# Minibinder substitutions against a GAF domain-containing protein

The target is a GAF domain-containing protein, possibly just one domain of it. Its site combines a helical surface, exposed loops and strands bearing both hydrophobic and charged side chains.

Target sequence: MRETKRRSDPLLCAVAAAQGRADQPDALYSALDDALKSAIGHKLFTILTYDDDTNEAARVYSNLPGPYPAGGRKRLAAGPWTEAVLDRGEAYIGRTGDDLREVFSDHELIASLGCASVLNMPVRWRGRTLGSLNLLHEAAWYGEDDVSACLPFAQLALPALLIQS

Starting binder, 78 residues: SEEQLRIKEALYEYAKKLVEQIEDELTEEEKEKFKAYLDRMLEIIETGEDAEEEFNQIYNNIKDELSEKNLDVGANLI

Predicted structure:
């Protein structure tokens, strides 16, 4: 039997422990960045919050703040992505640069950063998507097993997202 | 660093492309403003000046101003 079945447990514990640190929410978001890089992998990692009443999003964390700074609020256009991720609470996987071209208007910037696949993982509370963890990497990096692996990490973001909501 | 320089070059090329896409819709004053933004970004890249915050702020200014013209210059999906 492979011991790899328990490789995420120490990383989950690290994120859970980071919730006890004083410098929130940055301590939690940084711990998620580190843990998910090790458990799943990413070149670009961001965290967004969503206000379902105003159709607005805000980036609250980024590991590449130059191209993707935190801050600000922007109105989202309704479409297939928001219906799946925000309304239905489904993870989105873009597998190729062509997939990303259809969804992300900045797909050329994404490509220039070495990214051609994405996992948008919703953070769910009481039937609503409060935010998302967004992982980007080379083409074909993410699959359905990564959704399952990401879910417990995503839900550990709830204390930070609930306070801000 | 080499990675930091590569990111700056990517941002500059992307910003330049965005401005070029709408050039016909800009006034002469706006063209001069965006040219000054792009020239300063390129200067920081070429000289290696330690101006990370200024560089990023110029990039964000370009994106914000293009957004005011109802142009889709980025998604809040990441």
């Amino acid at each position: 039997m492979r011991e790899t079945k328990r490789r995420s447990d120490p990383l989950l514990c690290a994120v859970a422990a980071a919730q006890g640190r004083a410098d929130q929410p940055d301590a939690l978001y940084s711990a998620l960045d580190d843990a998910l890089k090790s458990a799943i992998g990413h070149k670009l990692f961001t965290i967004l919050t969503y206000d379902d009443d105003t159709n607005e999003a805000a980036r609250v964390y980024s590991n590449l703040p130059g191209p993707y700074p935190a801050g600000g609020r922007k109105r989202l256009a309704a479409g297939p992505w928001t219906e799946a991720v925000l309304d239905r609470g489904e993870a989105y996987i873009g597998r190729t640069g062509d997939d990303l071209r259809e969804v992300f208007s900045d797909h050329e910037l994404i490509a220039s950063l070495g990214c051609a696949s994405v996992l948008n993982m919703p953070v769910r509370w009481r039937g609503r998507t409060l935010g998302s963890l967004n992982l980007l990497h080379e083409a074909a990096w993410y699959g359905e097993d990564d959704v399952s692996a990401c879910l417990p990490f995503a839900q550990l973001a709830l204390p930070a997202l609930l306070i801000q909501s | 660093s080499e990675e930091q320089l590569r990111i700056k070059e990517a941002l500059y090329e992307y910003a330049k492309k965005l401005v070029e896409q709408i050039e016909d819709e800009l006034t002469e004053e706006e063209k001069e403003k965006f040219k000054a933004y792009l020239d300063r970004m390129l200067e920081i890249i070429e000289t290696g000046e330690d101006a990370e915050e200024e560089f990023n702020q110029i990039y964000n200014n370009i994106k914000d101003e293009l957004s005011e013209k109802n142009l889709d210059v980025g998604a809040n999906l990441i």

Every judgment of binding here rests on a prediction, and structures and outcomes alike are computed, not measured. All substitutions are in the binder, and target residues are marked as such.

## 1. Y14Q and I78Q

Relative to the start, Y14Q with I78Q gives a poorer predicted binder. Y14 in helix 1 originally lies against target D106, E108 and L109, and the terminal I78 against target Y68, F104, I110 and L136. The mutant cannot be placed reliably, so lost hydrophobic contact is only a plausible cause.

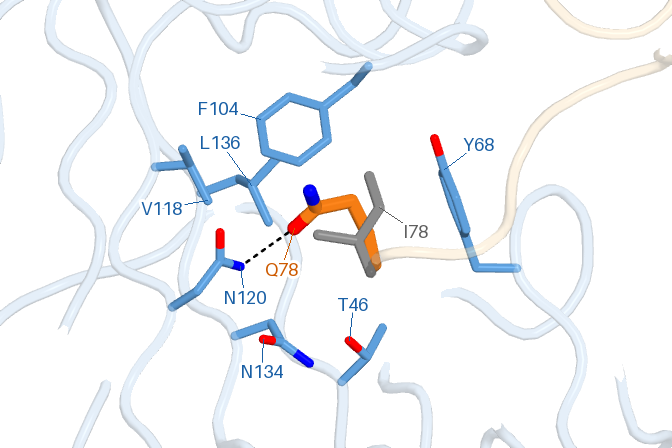
I78Q near target Y68, F104 and L136, with the old side chain gray, the new one orange and target residues blue. Only one of the repeated predictions is pictured each time, with dashes for its possible hydrogen bonds; a bond that most other predictions lack is treated as absent in the text.

## 2. L77M and I78V

With L77M and I78V, the complex is expected to form less readily. Beforehand, L77 meets target W81 and F104, next to I78. No dependable pose emerges, but as both replacements are hydrophobic, size or shape may matter in this tail.

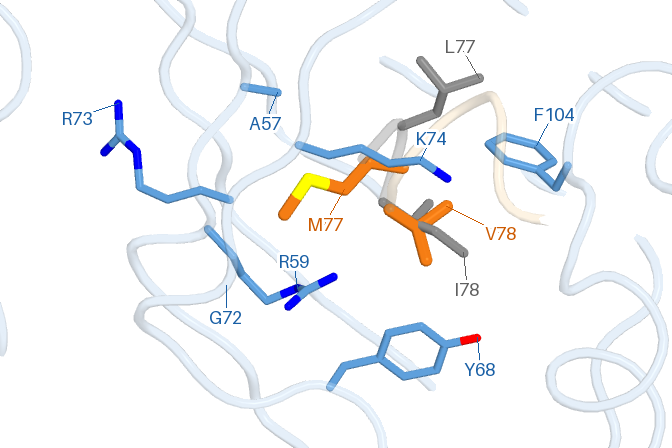
L77M and I78V with target R59, Y68, K74 and F104.

## 3. R6V and L11Q

Under R6V and L11Q, predicted affinity rises sharply. In helix 1, V6 rests on target S112, whereas R6 has no steady partner. Q11 keeps leucine's contact with target P67, leaves target L109 and hydrogen-bonds to the backbone of target G66, suggesting that an amide suits this loop edge. The mutant becomes the current lead.

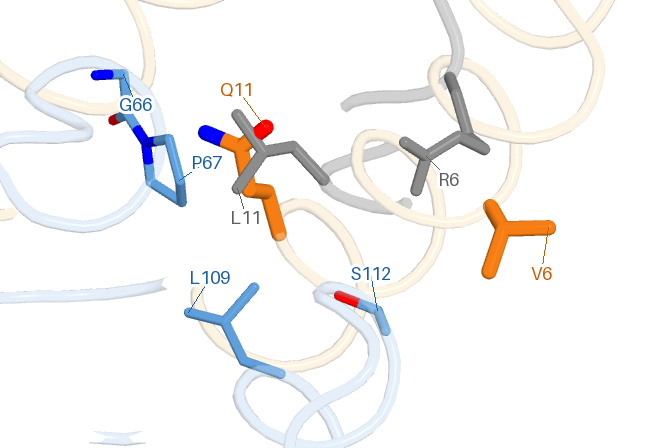
R6V and L11Q with target G66, P67, L109 and S112.

## 4. A10W

The A10W form is predicted to perform worse than the current lead. A10 in helix 1 sits against target L109, while tryptophan meets target P67 instead. The pose shifts and binder V6 and I7 lose contacts, probably because the ring needs more room.

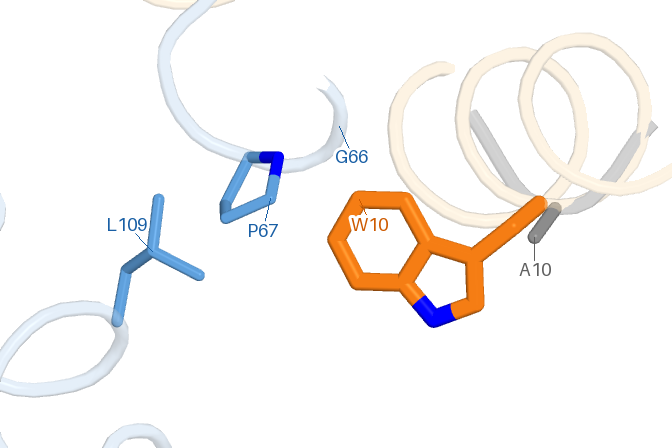
A10W near target G66, P67 and L109, with the old binder laid onto the new pose.

## 5. L77E

L77E makes a better predicted binder than the current lead. This tail position gives up target W81 and F104 for a salt bridge with target R59 and contact with target D106. Binder N76 and I78 also gain backbone hydrogen bonds, so charge pairing may help seat the whole tail. L77E is carried forward.

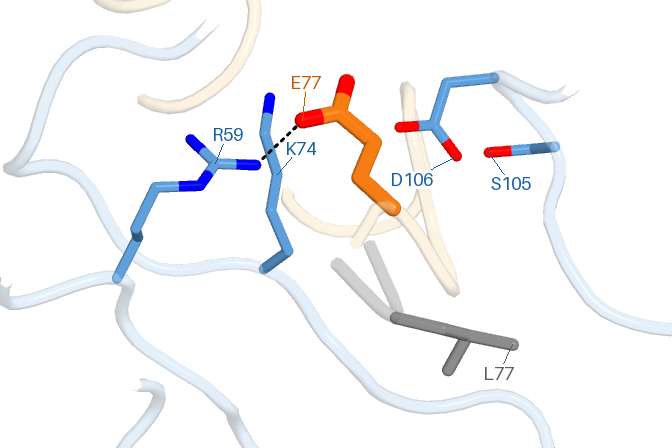
L77E near target R59, K74, S105 and D106, with the old binder laid onto the new pose.

## 6. A10P

With A10P, the complex is expected to form far less readily. Contact moves from target L109 to S112. Proline lacks a backbone amide hydrogen and likely disturbs helix 1.

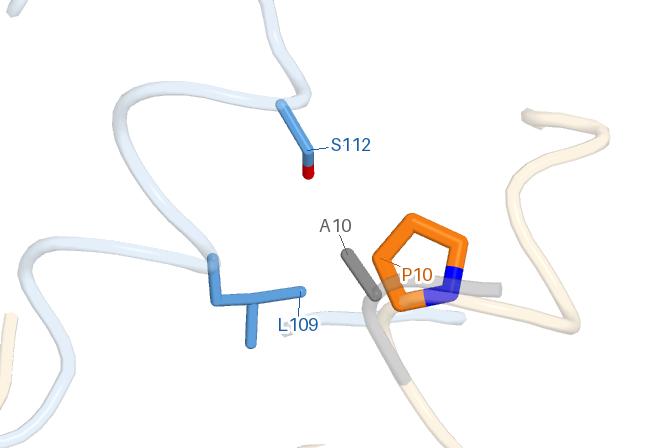
A10P with target L109 and S112.

## 7. N76K and I78Y

Under N76K and I78Y, computed affinity drops steeply. K76 reaches target F104 but loses asparagine's hydrogen bond to the backbone of target A77. Y78 gains target L48 but leaves target R59, Y68, I110 and L136. Tyrosine may fit isoleucine's hydrophobic niche poorly, though the substitutions are not separated.

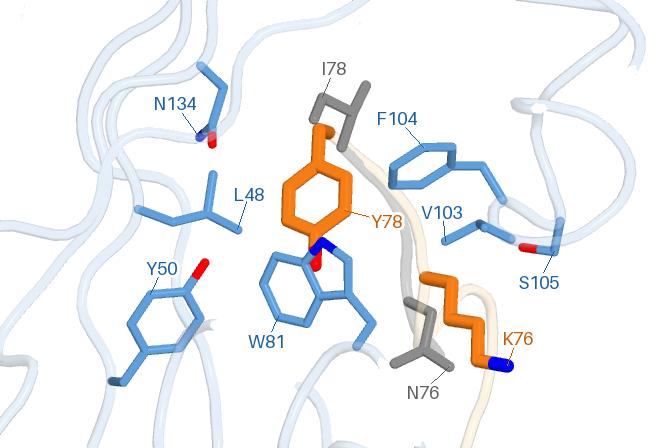
N76K and I78Y with target L48, F104, S105 and N134.

## 8. V6R

The V6R form is modelled on a par with the current lead. Arginine only grazes target S112, where valine rests. This reversal suggests that L11Q supplies most of the gain in mutant 3. V6 stays.

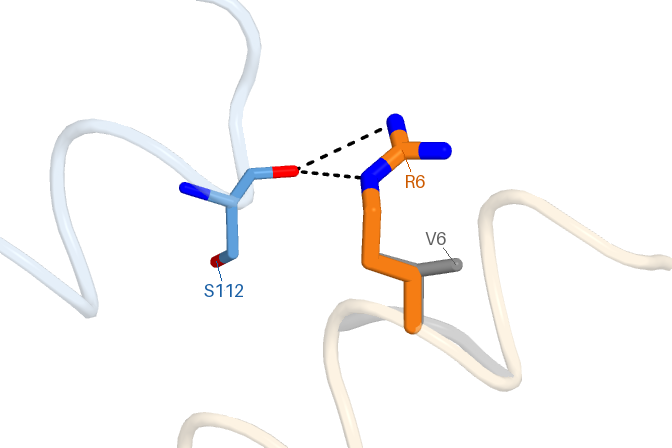
V6R with target S112.

## 9. E77R

E77R makes a much poorer predicted binder than the current lead. The salt bridge to target R59 disappears as arginine turns toward target W81 and F104, and binder N76 loses its backbone pairing with target S105. New hydrogen bonds to the backbone of target A77 and V103 apparently cannot offset the charge reversal.

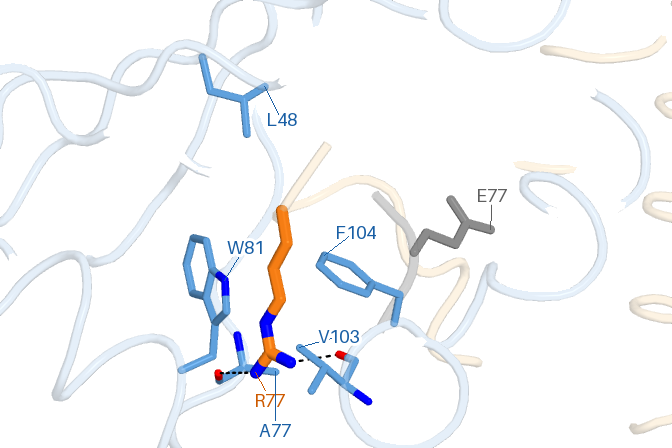
E77R near target A77, W81, V103 and F104, with the old binder laid onto the new pose.

## 10. I7L and Y14N

With I7L and Y14N, the complex is expected to form much less readily. L7 keeps isoleucine's contacts with target P67 and L113, but N14 merely brushes target D106, where tyrosine lies snugly. Binder E77 also switches its salt bridge from target R59 to K74. The missing ring is a plausible cause, though not an isolated one.

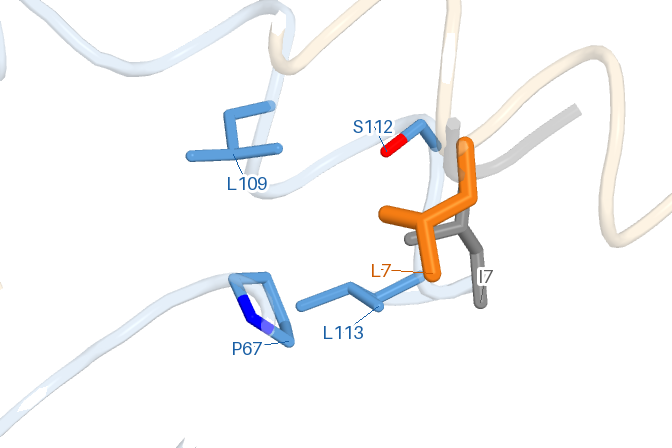
I7L with target P67, L109, S112 and L113.

## 11. Y14R

Under Y14R, predicted affinity falls sharply. Tyrosine leans on target D106, while the mutant has no reliable pose to explain the loss. A positive charge appears to be no substitute for the ring, despite the acidic neighborhood.

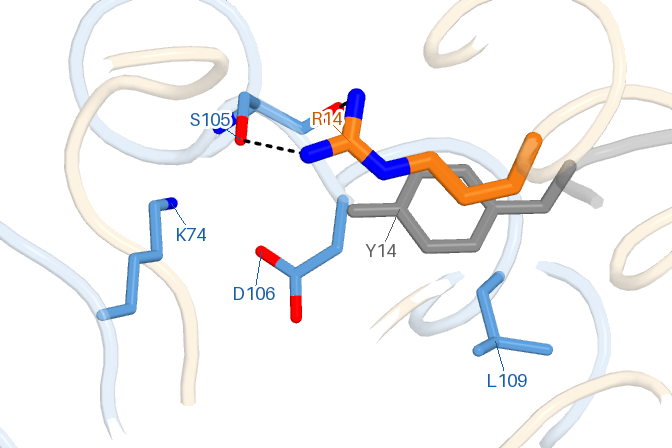
Y14R with target K74, S105, D106 and L109.

## 12. A10M and K63Y

The form with A10M and K63Y is predicted to perform worse than the current lead. M10 spreads from target L109 onto E108 and S112. In helix 3, Y63 replaces a like-charge encounter with target R59 by a hydrogen bond. These apparent gains do not explain the result, though binder I7 losing target P67 hints at crowding.

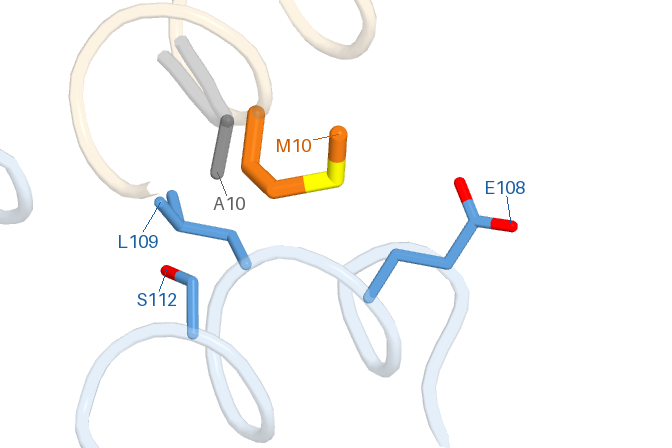
A10M with target E108, L109 and S112.

## 13. S67Q

S67Q gives a predicted binder equivalent to the current lead. In helix 3, serine's hydrogen bond to the backbone of target R73 yields to glancing contact with target G72, R73 and K74. New contacts from binder L71 may compensate. S67 stays.

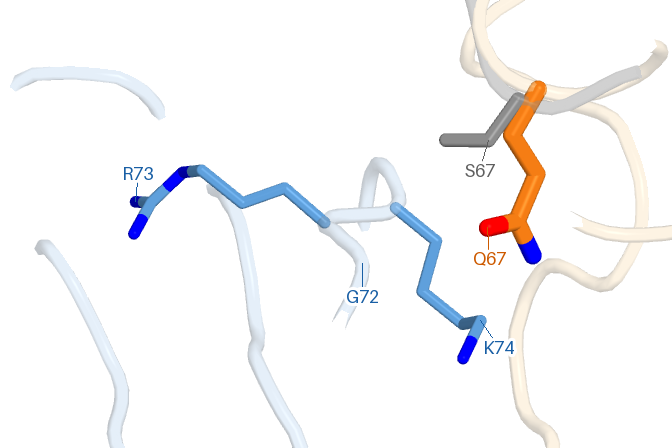
S67Q with target G72, R73 and K74.

## 14. A10I and S67A

With A10I and S67A, the complex is expected to form far less readily. I10 adds target S112 to its contact with target L109, and A67 loses the hydrogen bond to target R73. Mutant 13 tolerates losing that bond, so branched bulk at position 10 is the likelier, though unproven, cause.

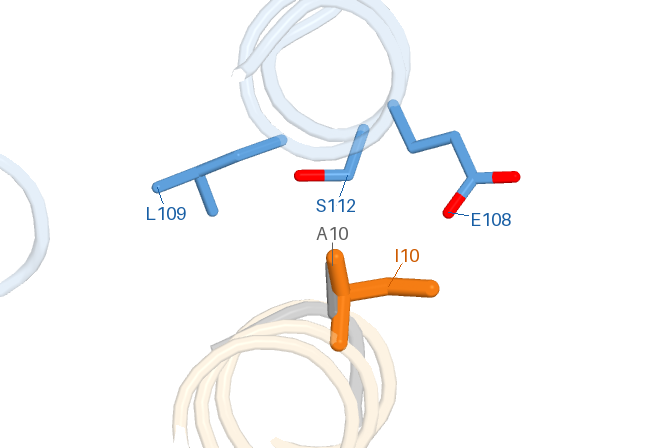
A10I with target E108, L109 and S112.

## 15. E13R and N60K

Under E13R and N60K, predicted affinity goes up. E13 in helix 1 has no steady partner, and R13 just reaches target E108, possibly improving the charge match. In helix 3, K60 keeps asparagine's contact with target P69 and adds a hydrogen bond to the backbone of target A70, perhaps through its longer reach. Either could be responsible, and both join the current lead.

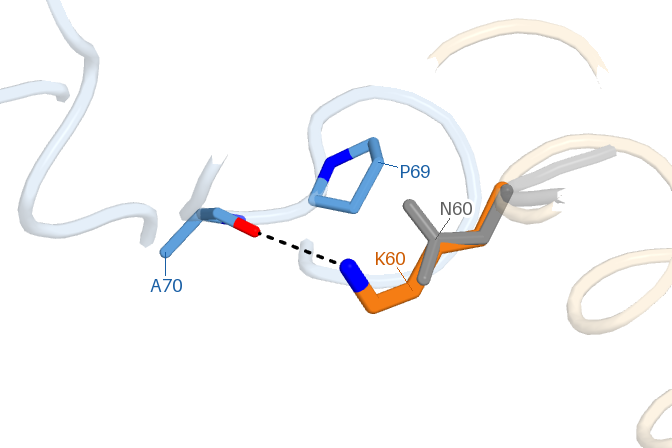
N60K with target P69 and A70.

## 16. S67N and A75Y

The form with S67N and A75Y is computed to match the current lead. N67 trades serine's hydrogen bond for contact with target R73 and K74. In the tail, Y75 lies against target K74 and S105, and its backbone bonds to target R75 instead of S105. Binder Y14 and I78 lose some contact, which may cancel any gain. Neither substitution is kept.

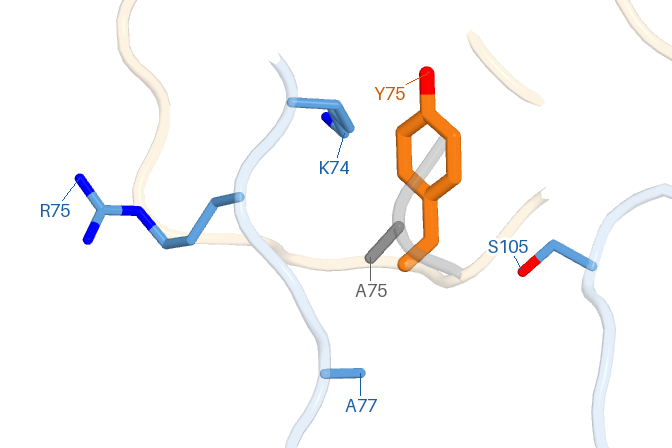
A75Y with target K74, R75, A77 and S105.

## 17. N76Y

Relative to the current lead, N76Y makes an equivalent predicted binder. Backbone pairing with target S105 persists, while tyrosine nestles among target L48, Y50, L76, W81 and F104 and hydrogen-bonds to target Y50 and N134. The added contacts leave the flat outcome unexplained. N76 stays.

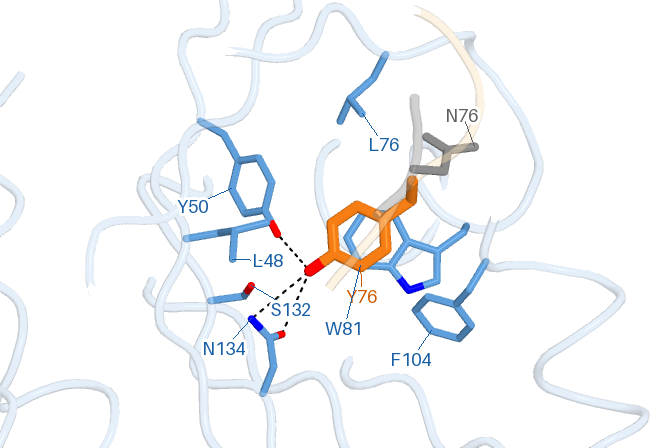
N76Y with target L48, Y50, W81, F104 and N134.

## The overall design

Mutant 15 ranks best and is predicted to bind far better than the start, with a confidently modelled interface. It carries R6V, L11Q, E13R, N60K and L77E.

Final sequence: SEEQLVIKEAQYRYAKKLVEQIEDELTEEEKEKFKAYLDRMLEIIETGEDAEEEFNQIYKNIKDELSEKNLDVGANEI

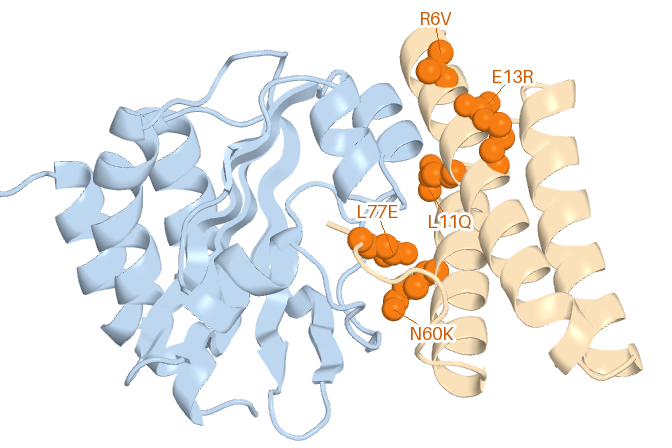
The final complex, with the target pale blue, the binder pale orange and side chains that differ from the start as orange spheres.

## What the target wants

In the binder's helix 1, the predictions favor a small A10 against target L109, an aromatic Y14 by target S105 and D106, and probably a polar Q11 beside target P67. I7 supplies hydrophobic contact, while position 6 accepts valine or arginine. R13 and helix 3's K60 are favored as a pair, and position 67 tolerates serine or glutamine.

In the tail, they favor an acidic E77 facing target R59, backbone hydrogen bonds to target S105, and I78 among target Y68, F104, I110 and L136. Every mutant that replaces I78 fares worse, although each also carries another substitution.

The predictions argue against bulk or proline at position 10, removing the ring at 14 and placing a positive charge at 77. Extra contacts alone do not reliably improve predicted binding.